# Self-Test: Binding the Aromatic and Arginine Patch of a Polyketide Cyclase

The surface to be covered is built mostly from target helices, with a strand and a few loops at its edge. It mixes greasy aromatic side chains with positively charged arginines, so a binder has to satisfy both. The target is a polyketide cyclase, and the sequence shown may be one domain of it. The binder is an 87-residue minibinder made of three helices. Every structure and every effect on binding described here is calculated, and none has been measured in a laboratory.

Target sequence: MTTSKEIHWPEYYHPKNAQLHVRNETLIPAEAETIWSCLIHAPCWPQWGRAQTSVQILNGDGVELHKGTIFRWKARTLHFDCTVVEYLPHKRIAWKGKCGDVDMYHAWLLEPTDKGCLILTESTQRGGMTWLTKFFTSRNIHSYHRRWLDELKQQPECKKHKKQD

Starting binder sequence: NIQEQLDAIIDAFLERILAIVKAGKRDTRAATSPEEKQVIIDRVRPQLDAARGDYLRAVEAVLGTVSEEERREARELIRLILRYLGQ

The two are predicted to dock like this:
């Protein structure tokens, strides 16, 4: 099962203009609202995402992502300075980021279905040392983003523990 | 397990490379002549070679072997880093 919608790419970050493009998609048998809550509470990512080692929100209430949130994100050994630029609750979130001379865009799309929620995550990188990040990502059996989706799917809130009403 | 060991080796290599490159690029940006840049590049090269050697030995320790393609790609990575520093 795949989503019928696509990421809203700014021209600079579009895959056609990028040296690295990563796309991963899965179905999670949970409500979009539940999955969204896990995603936007970025300071909590290290609690369940092994590759997400730290997140620090620099503006607002410091608790969750919103449009215009500025945050520092350490993914494994890479440090990104990020800004949220697309934010449609329960549907879309995307941020642009910078790691040294590398420019990055990372986007999420949630699409409800009768079997749960399709979740798509895509990222592009361009500029500077993108050949370096590509070297390291190609040596994993699973991409960082595939692993991140699997970890999200395994959250207790996202497992199929349906309430009887 | 084996994948977790490889992930740790890859992360350690990346962390080490990033530190060397960050310091090297800072120094070459401050350089005022091609001769100063070359001194910096010559100083950085053995650090990169050591990092690559340690990486390949760690991979061999876990997998029992290192493919010729892996050796070639790691060597090419060092070449690309040195080219980047010289720009």
């Amino acid at each position: 099962m795949t989503t019928s919608k696509e990421i809203h790419w700014p021209e600079y970050y579009h895959p056609k203009n990028a040296q690295l493009h990563v796309r991963n998609e899965t179905l999670i048998p949970a409500e979009a609202e539940t999955i969204w809550s896990c995603l936007i509470h970025a300071p909590c990512w290290p609690q369940w995402g092994r590759a997400q080692t730290s997140v620090q929100i620099l503006n607002g209430d410091g608790v969750e992502l919103h449009k215009g949130t500025i945050f520092r994100w350490k993914a494994r050994t890479l440090h990104f300075d990020c800004t949220v630029v697309e934010y449609l609750p329960h549907k879309r979130i995307a941020w642009k980021g910078k790691c040294g001379d590398v420019d990055m865009y990372h986007a999420w799309l949630l699409e409800p279905t009768d079997k749960g929620c399709l979740i798509l995550t895509e990222s592009t990188q361009r500029g500077g040392m993108t050949w370096l990040t590509k070297f390291f990502t190609s040596r994993n059996i699973h991409s960082y983003h595939r692993r991140w989706l699997d970890e999200l799917k395994q959250q207790p809130e996202c497992k199929k523990h349906k309430k009887q009403d | 397990n084996i994948q977790e060991q490889l992930d740790a080796i890859i992360d350690a290599f990346l962390e080490r490379i990033l530190a060397i490159v960050k310091a090297g690029k800072r120094d070459t940006r401050a350089a005022t002549s091609p001769e100063e840049k070359q001194v910096i590049i010559d100083r950085v090269r053995p650090q990169l070679d050591a990092a690559r050697g340690d990486y390949l030995r760690a991979v061999e320790a876990v997998l029992g072997t290192v493919s010729e393609e892996e050796r070639r790609e790691a060597r090419e990575l060092i070449r690309l880093i040195l080219r980047y520093l010289g720009q």

On the target, Trp131, Leu132, Phe135, Phe136, Arg139, Asn140, Ser143, Tyr144 and Arg147 sit in helices. Leu78 lies in a strand, and Arg50, Arg76, Thr77 and Met129 lie in loops.

The starting binder meets this surface with helices 1 and 3. On helix 1, its Glu4, Asp7 and Asp11 form salt bridges with the target's Arg50, Arg147 and Arg76, while its Ile10, Phe13 and Leu14 lie against Phe136. On helix 3, its Glu70 and Glu73 pair with Arg139, and its Leu77, Leu80, Ile81 and Tyr84 gather around Trp131.

Each step below swaps one or two binder residues in the current lead, which at first is the starting design. Try to answer each problem before reading its solution.

## L80Q

Problem: Leu80 is on binder helix 3. What happens when this greasy side chain becomes a polar glutamine of similar length?

Solution: The swap is predicted to be harmless, and the current lead stays as it was. Leu80 packs against the target's Trp131, and Gln80 still does. Elsewhere, the binder's Ile10 loses its contact with Arg139. A likely reason for the tolerance is that glutamine is long enough to keep covering the tryptophan.

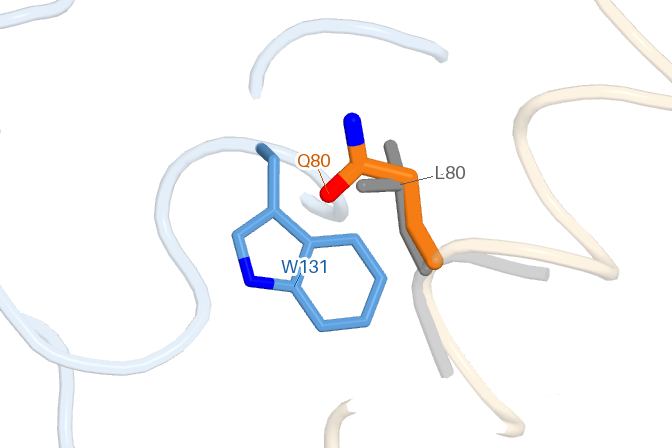
Close-up of L80Q beside the target's Trp131, with the old side chain in gray, the new one in orange and the target's residues in blue. The close-ups each come from a single predicted structure, whose polar contacts are dashed; the text follows the consensus of the predictions, so the two can differ.

## F13Y/L14V

Problem: Phe13 and Leu14 are neighbors on binder helix 1. Can the first take on a hydroxyl group while the second loses some bulk?

Solution: Together these swaps are predicted to be very harmful, so neither is kept. Phe13 had rested on the target's Phe135 and Phe136, and Leu14 on Leu78 and Phe136. The variant's placement on the target is not predicted with confidence, so its new contacts cannot be read. One inference is that a greasy pocket suits neither an added hydroxyl nor lost bulk, but this step cannot say which swap matters.

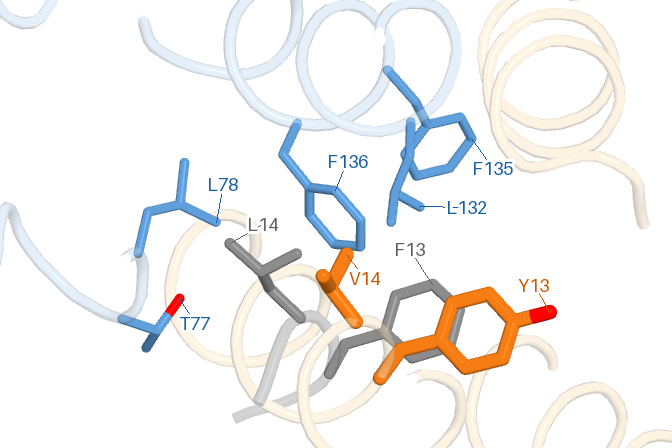
F13Y/L14V laid onto the earlier design's pose, with the target's Thr77, Leu78, Leu132, Phe135 and Phe136.

## L63K

Problem: Leu63 is on binder helix 2. What does a positively charged lysine do there?

Solution: This one is predicted to be helpful, and L63K joins the current lead. Neither Leu63 nor Lys63 has a lasting contact with the target, so the effect is not a direct one. Elsewhere, the binder's Asp7 gains packing on Asn140 and its Ile81 on Leu132, while Leu77 loses Trp131. These small shifts do not clearly explain the gain. Perhaps a charged side chain simply suits a position away from the target better than a greasy one.

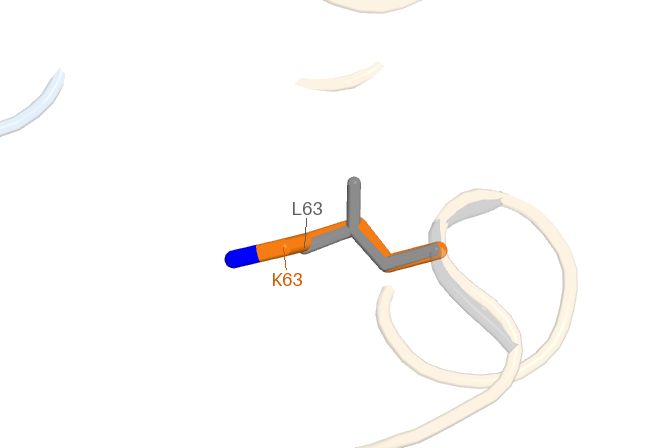
Close-up of L63K, with the old binder laid onto the new pose and no target residue close enough to be drawn.

## L14F

Problem: Leu14, on helix 1, is swapped for the larger, aromatic phenylalanine. Does more greasy surface help?

Solution: It is predicted to be very harmful, and the current lead keeps Leu14. Leu14 touches the target's Leu78 and Phe136, whereas Phe14 touches both of these plus Thr77 and Thr133. The binder's Val21 also gains Leu132. Against that, Tyr55 loses Phe135 and Glu70 loses its salt bridge with Arg139. The larger ring may crowd the site and disturb its neighbors, a reminder that more contacts need not mean better predicted binding.

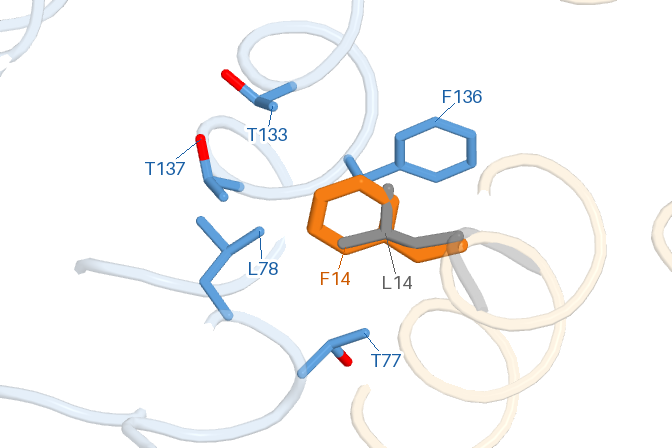
Close-up of L14F with the target's Thr77, Leu78, Thr133, Phe136 and Thr137.

## F13M

Problem: Phe13, on helix 1, becomes methionine, which is greasy and flexible but not aromatic. Is the ring essential?

Solution: Predicted to be harmless, the swap changes little overall, and the current lead is unchanged. Phe13 packs on the target's Phe135 and Phe136, while Met13 keeps only Phe136. The binder's Tyr55 loses Phe135, Glu70 its salt bridge with Arg139, and Leu80 its packing on Trp131. In exchange, Leu14 and Leu18 gain Thr133, and Ile17 gains Leu132. Methionine probably gets by because it is still hydrophobic.

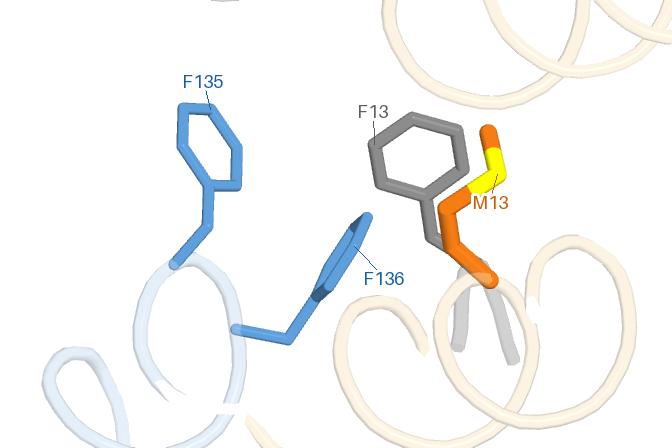
Close-up of F13M with the target's Phe135 and Phe136.

## D11K/F13M

Problem: F13M returns, now joined by a charge reversal at Asp11 on the same helix. What does the pair do?

Solution: The pair is predicted to be very harmful and is not carried forward. Asp11 forms a salt bridge with the target's Arg76, hydrogen bonds to Asn140 and Tyr144, and packs on Tyr144. The variant has no reliable predicted placement, so what Lys11 touches is unknown. Since F13M alone is harmless in this same lead, suspicion falls on D11K. A positive lysine would be expected to repel Arg76 where the aspartate attracted it.

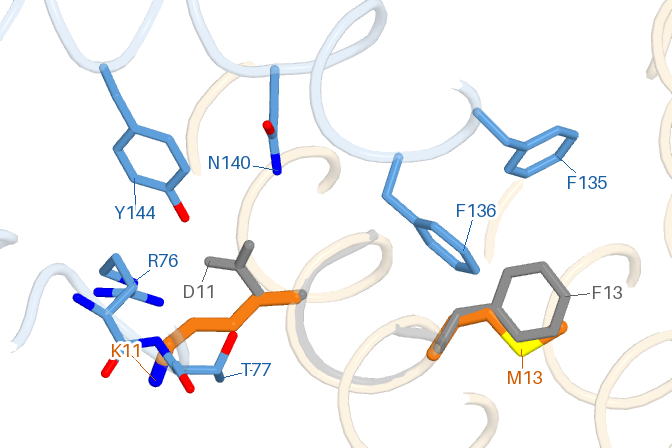
D11K/F13M laid onto the earlier design's pose, with the target's Arg76, Thr77, Phe135, Phe136, Asn140 and Tyr144.

## D7F

Problem: Asp7, near the start of helix 1, gives up its negative charge for a large aromatic ring. Is that a fair trade?

Solution: The trade is predicted to be very harmful, and Asp7 stays in the current lead. Asp7 forms a salt bridge with the target's Arg147, hydrogen bonds to Ser143, and packs on Asn140 and Tyr144. Phe7 only packs, on Asn140 and Arg147. Leu77 regains Trp131, but Asp11 loses its packing on Tyr144, Ile17 loses Phe136 and Ile81 loses Leu132. The likely reason is that phenylalanine has no charge with which to answer the arginine.

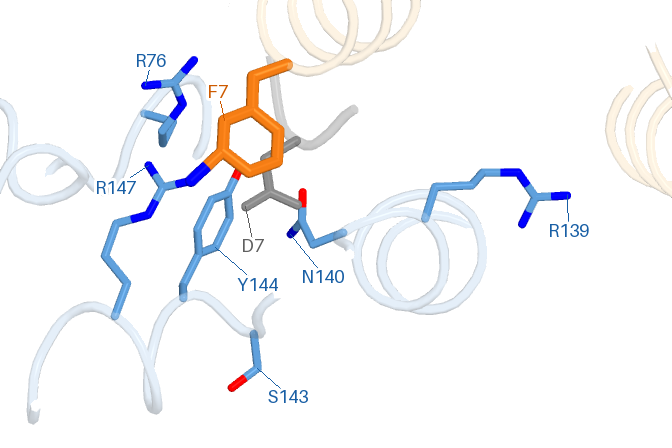
Close-up of D7F with the target's Arg76, Arg139, Asn140, Ser143, Tyr144 and Arg147.

## F13M/L18Q

Problem: F13M appears again, this time with Leu18 on helix 1 becoming a polar glutamine. Does position 18 matter?

Solution: The combination is predicted to be very harmful, and the current lead does not change. Met13 again keeps Phe136 and loses Phe135. Leu18 only grazes the target's Leu78 and Leu132, and Gln18 grazes these plus Cys99 and Thr133. Ile17 gains Leu132 and Val21 gains Met129, while Tyr55 loses Phe135 and Glu70 loses Arg139. Those two losses also accompany the harmless F13M, so L18Q is the likelier culprit, perhaps because it puts a polar group in greasy surroundings.

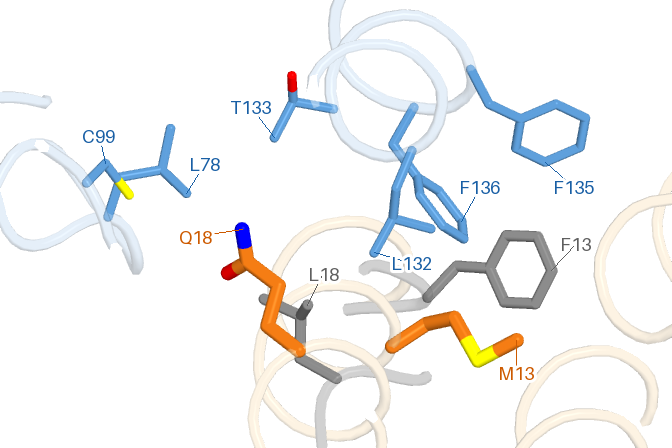
Close-up of F13M/L18Q with the target's Leu78, Cys99, Leu132, Thr133, Phe135 and Phe136.

## L14E/E73P

Problem: Leu14 on helix 1 becomes a charged glutamate, and Glu73 on helix 3 becomes proline. What is the joint effect?

Solution: Expect trouble here, for the pair is predicted to be very harmful and is dropped. Leu14 had packed on the target's Leu78 and Phe136, and Glu73 had formed a salt bridge with Arg139. No trustworthy placement emerges for the variant. Glutamate is a poor match for a greasy pocket and proline tends to break helices, so either swap could be to blame.

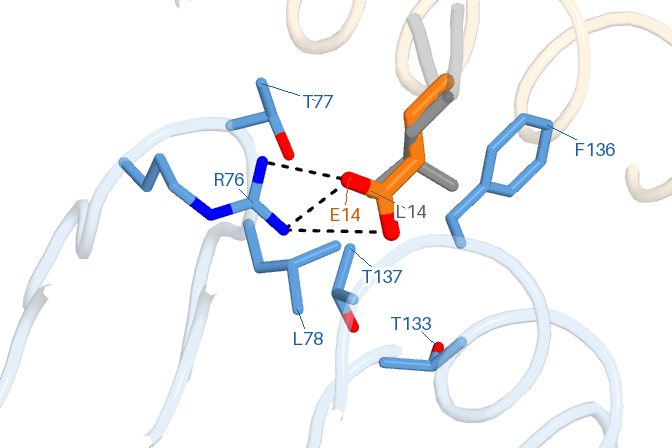
Close-up of L14E with the target's Arg76, Thr77, Leu78, Thr133, Phe136 and Thr137.

## E4H/D7G

Problem: Two acids on helix 1 are replaced, Glu4 by histidine and Asp7 by glycine. Can the interface spare them?

Solution: Losing both is predicted to be very harmful, so both acids remain. In the current lead Glu4 makes only slight contact with the target's Arg147, and His4 hydrogen bonds to Arg50 instead. Gly7 merely brushes Arg76, giving up Asp7's salt bridge with Arg147 and its hydrogen bond to Ser143. Leu77 gains Trp131, but Asp11 loses its hydrogen bond to Asn140 and its packing on Tyr144, and Ile17 loses Phe136. The step does not separate the swaps, though glycine's lack of a side chain fits the harm already seen with D7F.

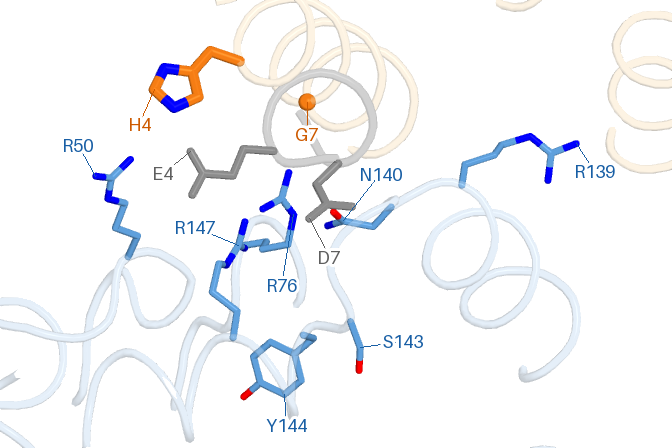
Close-up of E4H/D7G with the target's Arg50, Arg76, Arg139, Asn140, Ser143, Tyr144 and Arg147.

## I17L/Y84W

Problem: Ile17 on helix 1 becomes its isomer leucine, and Tyr84 on helix 3 becomes the larger tryptophan. Do these conservative swaps pay off?

Solution: They are predicted to be harmful, though less severely than the preceding pair, and the current lead stands. Leu17 packs on the target's Phe136 just as Ile17 did. Trp84 keeps Trp131 and adds Met129. Nothing in these contacts explains the decline, and the two swaps cannot be told apart.

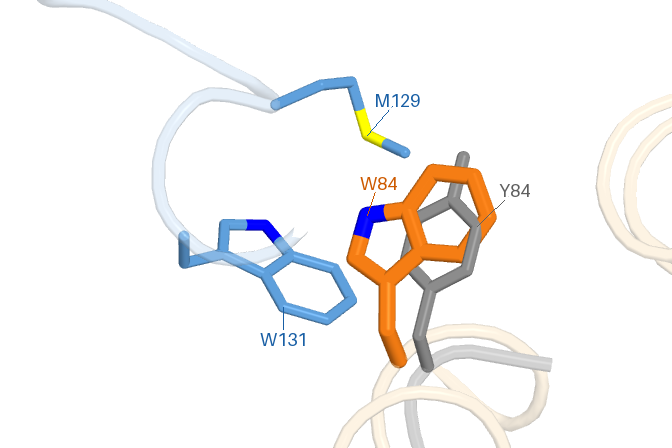
Close-up of Y84W with the target's Met129 and Trp131.

## I17V

Problem: Ile17 is now trimmed to valine, with nothing else altered. Does a slightly smaller side chain suit this spot?

Solution: Yes, it is predicted to be helpful, and I17V enters the current lead beside L63K. Both the old and the new residue pack on the target's Phe136, so the contacts do not account for the gain. The smaller valine may relieve some crowding, but that is only an inference.

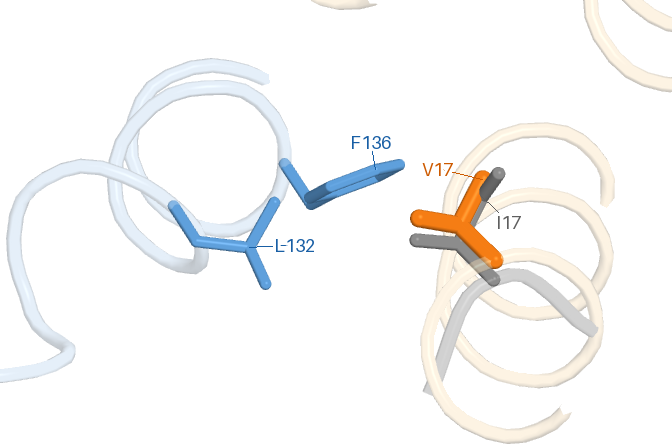
Close-up of I17V with the target's Leu132 and Phe136.

## A23E/L80Q

Problem: L80Q returns, paired with a swap of Ala23 on helix 1 to a negatively charged glutamate. What now?

Solution: Together they are predicted to be helpful, and both join the current lead. Position 23 has no lasting target contact before or after, and Gln80 keeps Leu80's packing on Trp131. Nearby, Leu14 gains the target's Leu132, and Val17 and Val21 gain Trp131, while Ile81 loses Leu132. L80Q alone is harmless in the starting design, which hints that A23E contributes. The background has changed since then, however, so the credit stays shared.

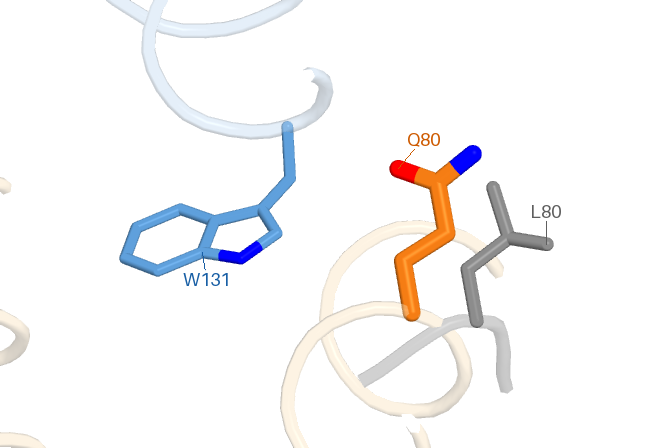
Close-up of L80Q with the target's Trp131.

## I10V/L77I

Problem: Ile10 on helix 1 loses a little bulk, and Leu77 on helix 3 becomes its branched isomer isoleucine. Are such small changes safe?

Solution: They are not, since the pair is predicted to be very harmful and the current lead is kept. Ile10 packs on the target's Phe136, Arg139 and Asn140, whereas Val10 only skims Arg76, Phe136 and Asn140. Ile77 keeps Trp131 and Phe135 but exchanges Phe136 for Leu132. Leu18 gains Leu132, yet Asp7 loses its packing on Asn140, its backbone hydrogen bond to that residue and its hydrogen bond to Ser143. Less bulk at position 10 may loosen the fit, but the two swaps are not separated.

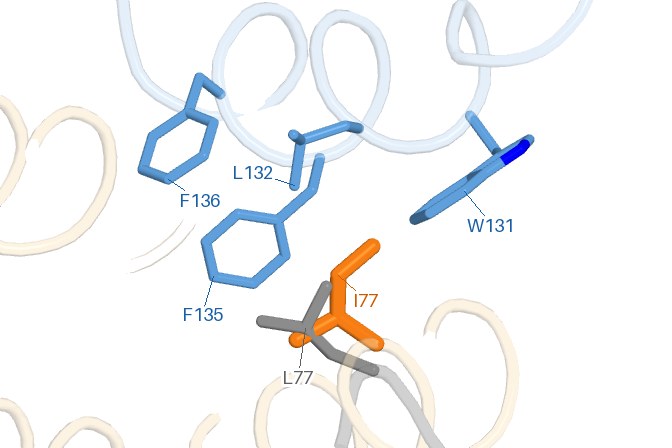
Close-up of L77I with the target's Trp131, Leu132, Phe135 and Phe136.

## L77V

Problem: Leu77, on helix 3, is shortened to valine on its own. How much does its reach matter?

Solution: A great deal, it seems, because the swap is predicted to be very harmful and Leu77 is retained. Leu77 packs on the target's Trp131, Phe135 and Phe136, but Val77 reaches only Phe135. Val17 gains Leu132, and Arg29 forms a salt bridge with Asp101. Asp7 trades its backbone hydrogen bond to Asn140 for a side-chain one and loses Ser143, while Ile10 loses Arg139. Valine is probably too short to fill the space leucine fills.

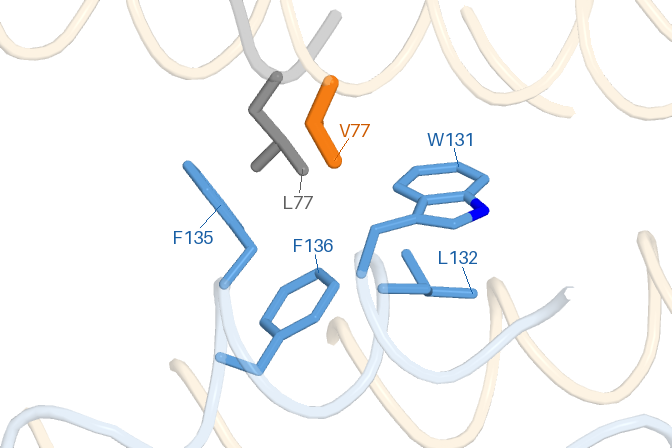
Close-up of L77V with the target's Trp131, Leu132, Phe135 and Phe136.

## The Resulting Design

The best design overall carries L63K, I17V, A23E and L80Q. Taken together, they are predicted to be very helpful compared with the starting design, and the pose is predicted with confidence.

Final binder sequence: NIQEQLDAIIDAFLERVLAIVKEGKRDTRAATSPEEKQVIIDRVRPQLDAARGDYLRAVEAVKGTVSEEERREARELIRQILRYLGQ

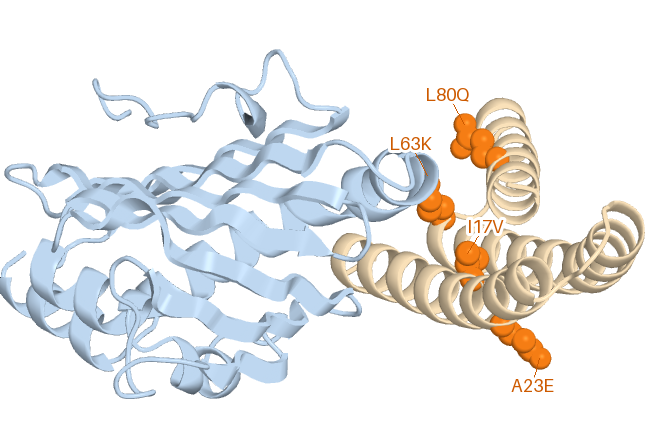
The whole final complex, with the target in pale blue, the binder in pale orange and the side chains that differ from the start as orange spheres.

## What This Target Wants from a Binder

The predictions favor a binder whose helix 1 offers acids to the arginines and greasy side chains to the aromatic patch, with helix 3 closing over Trp131.

Position 7 wants aspartate, facing Arg147 and Ser143: phenylalanine is very harmful there, and so is glycine, though glycine is tested only alongside E4H. Position 11 also appears to want an acid near Arg76, Asn140 and Tyr144, with lysine the likely fault in its pair.

Positions 14 and 77 want leucine in particular. At 14, phenylalanine fails alone, and valine and glutamate fail in pairs. At 77, valine fails alone and isoleucine fails in a pair. Position 13 tolerates methionine as well as phenylalanine, while tyrosine remains unresolved. Position 17 favors valine, and position 18 probably prefers leucine to glutamine. Position 80 accepts leucine or glutamine against Trp131.

Away from the contacts, lysine at 63 is favored, and glutamate at 23 is favored in company with L80Q. What to avoid is losing or reversing the acids that face arginines, putting polar groups into the greasy center, and assuming that a bigger side chain or a longer list of contacts means better predicted binding.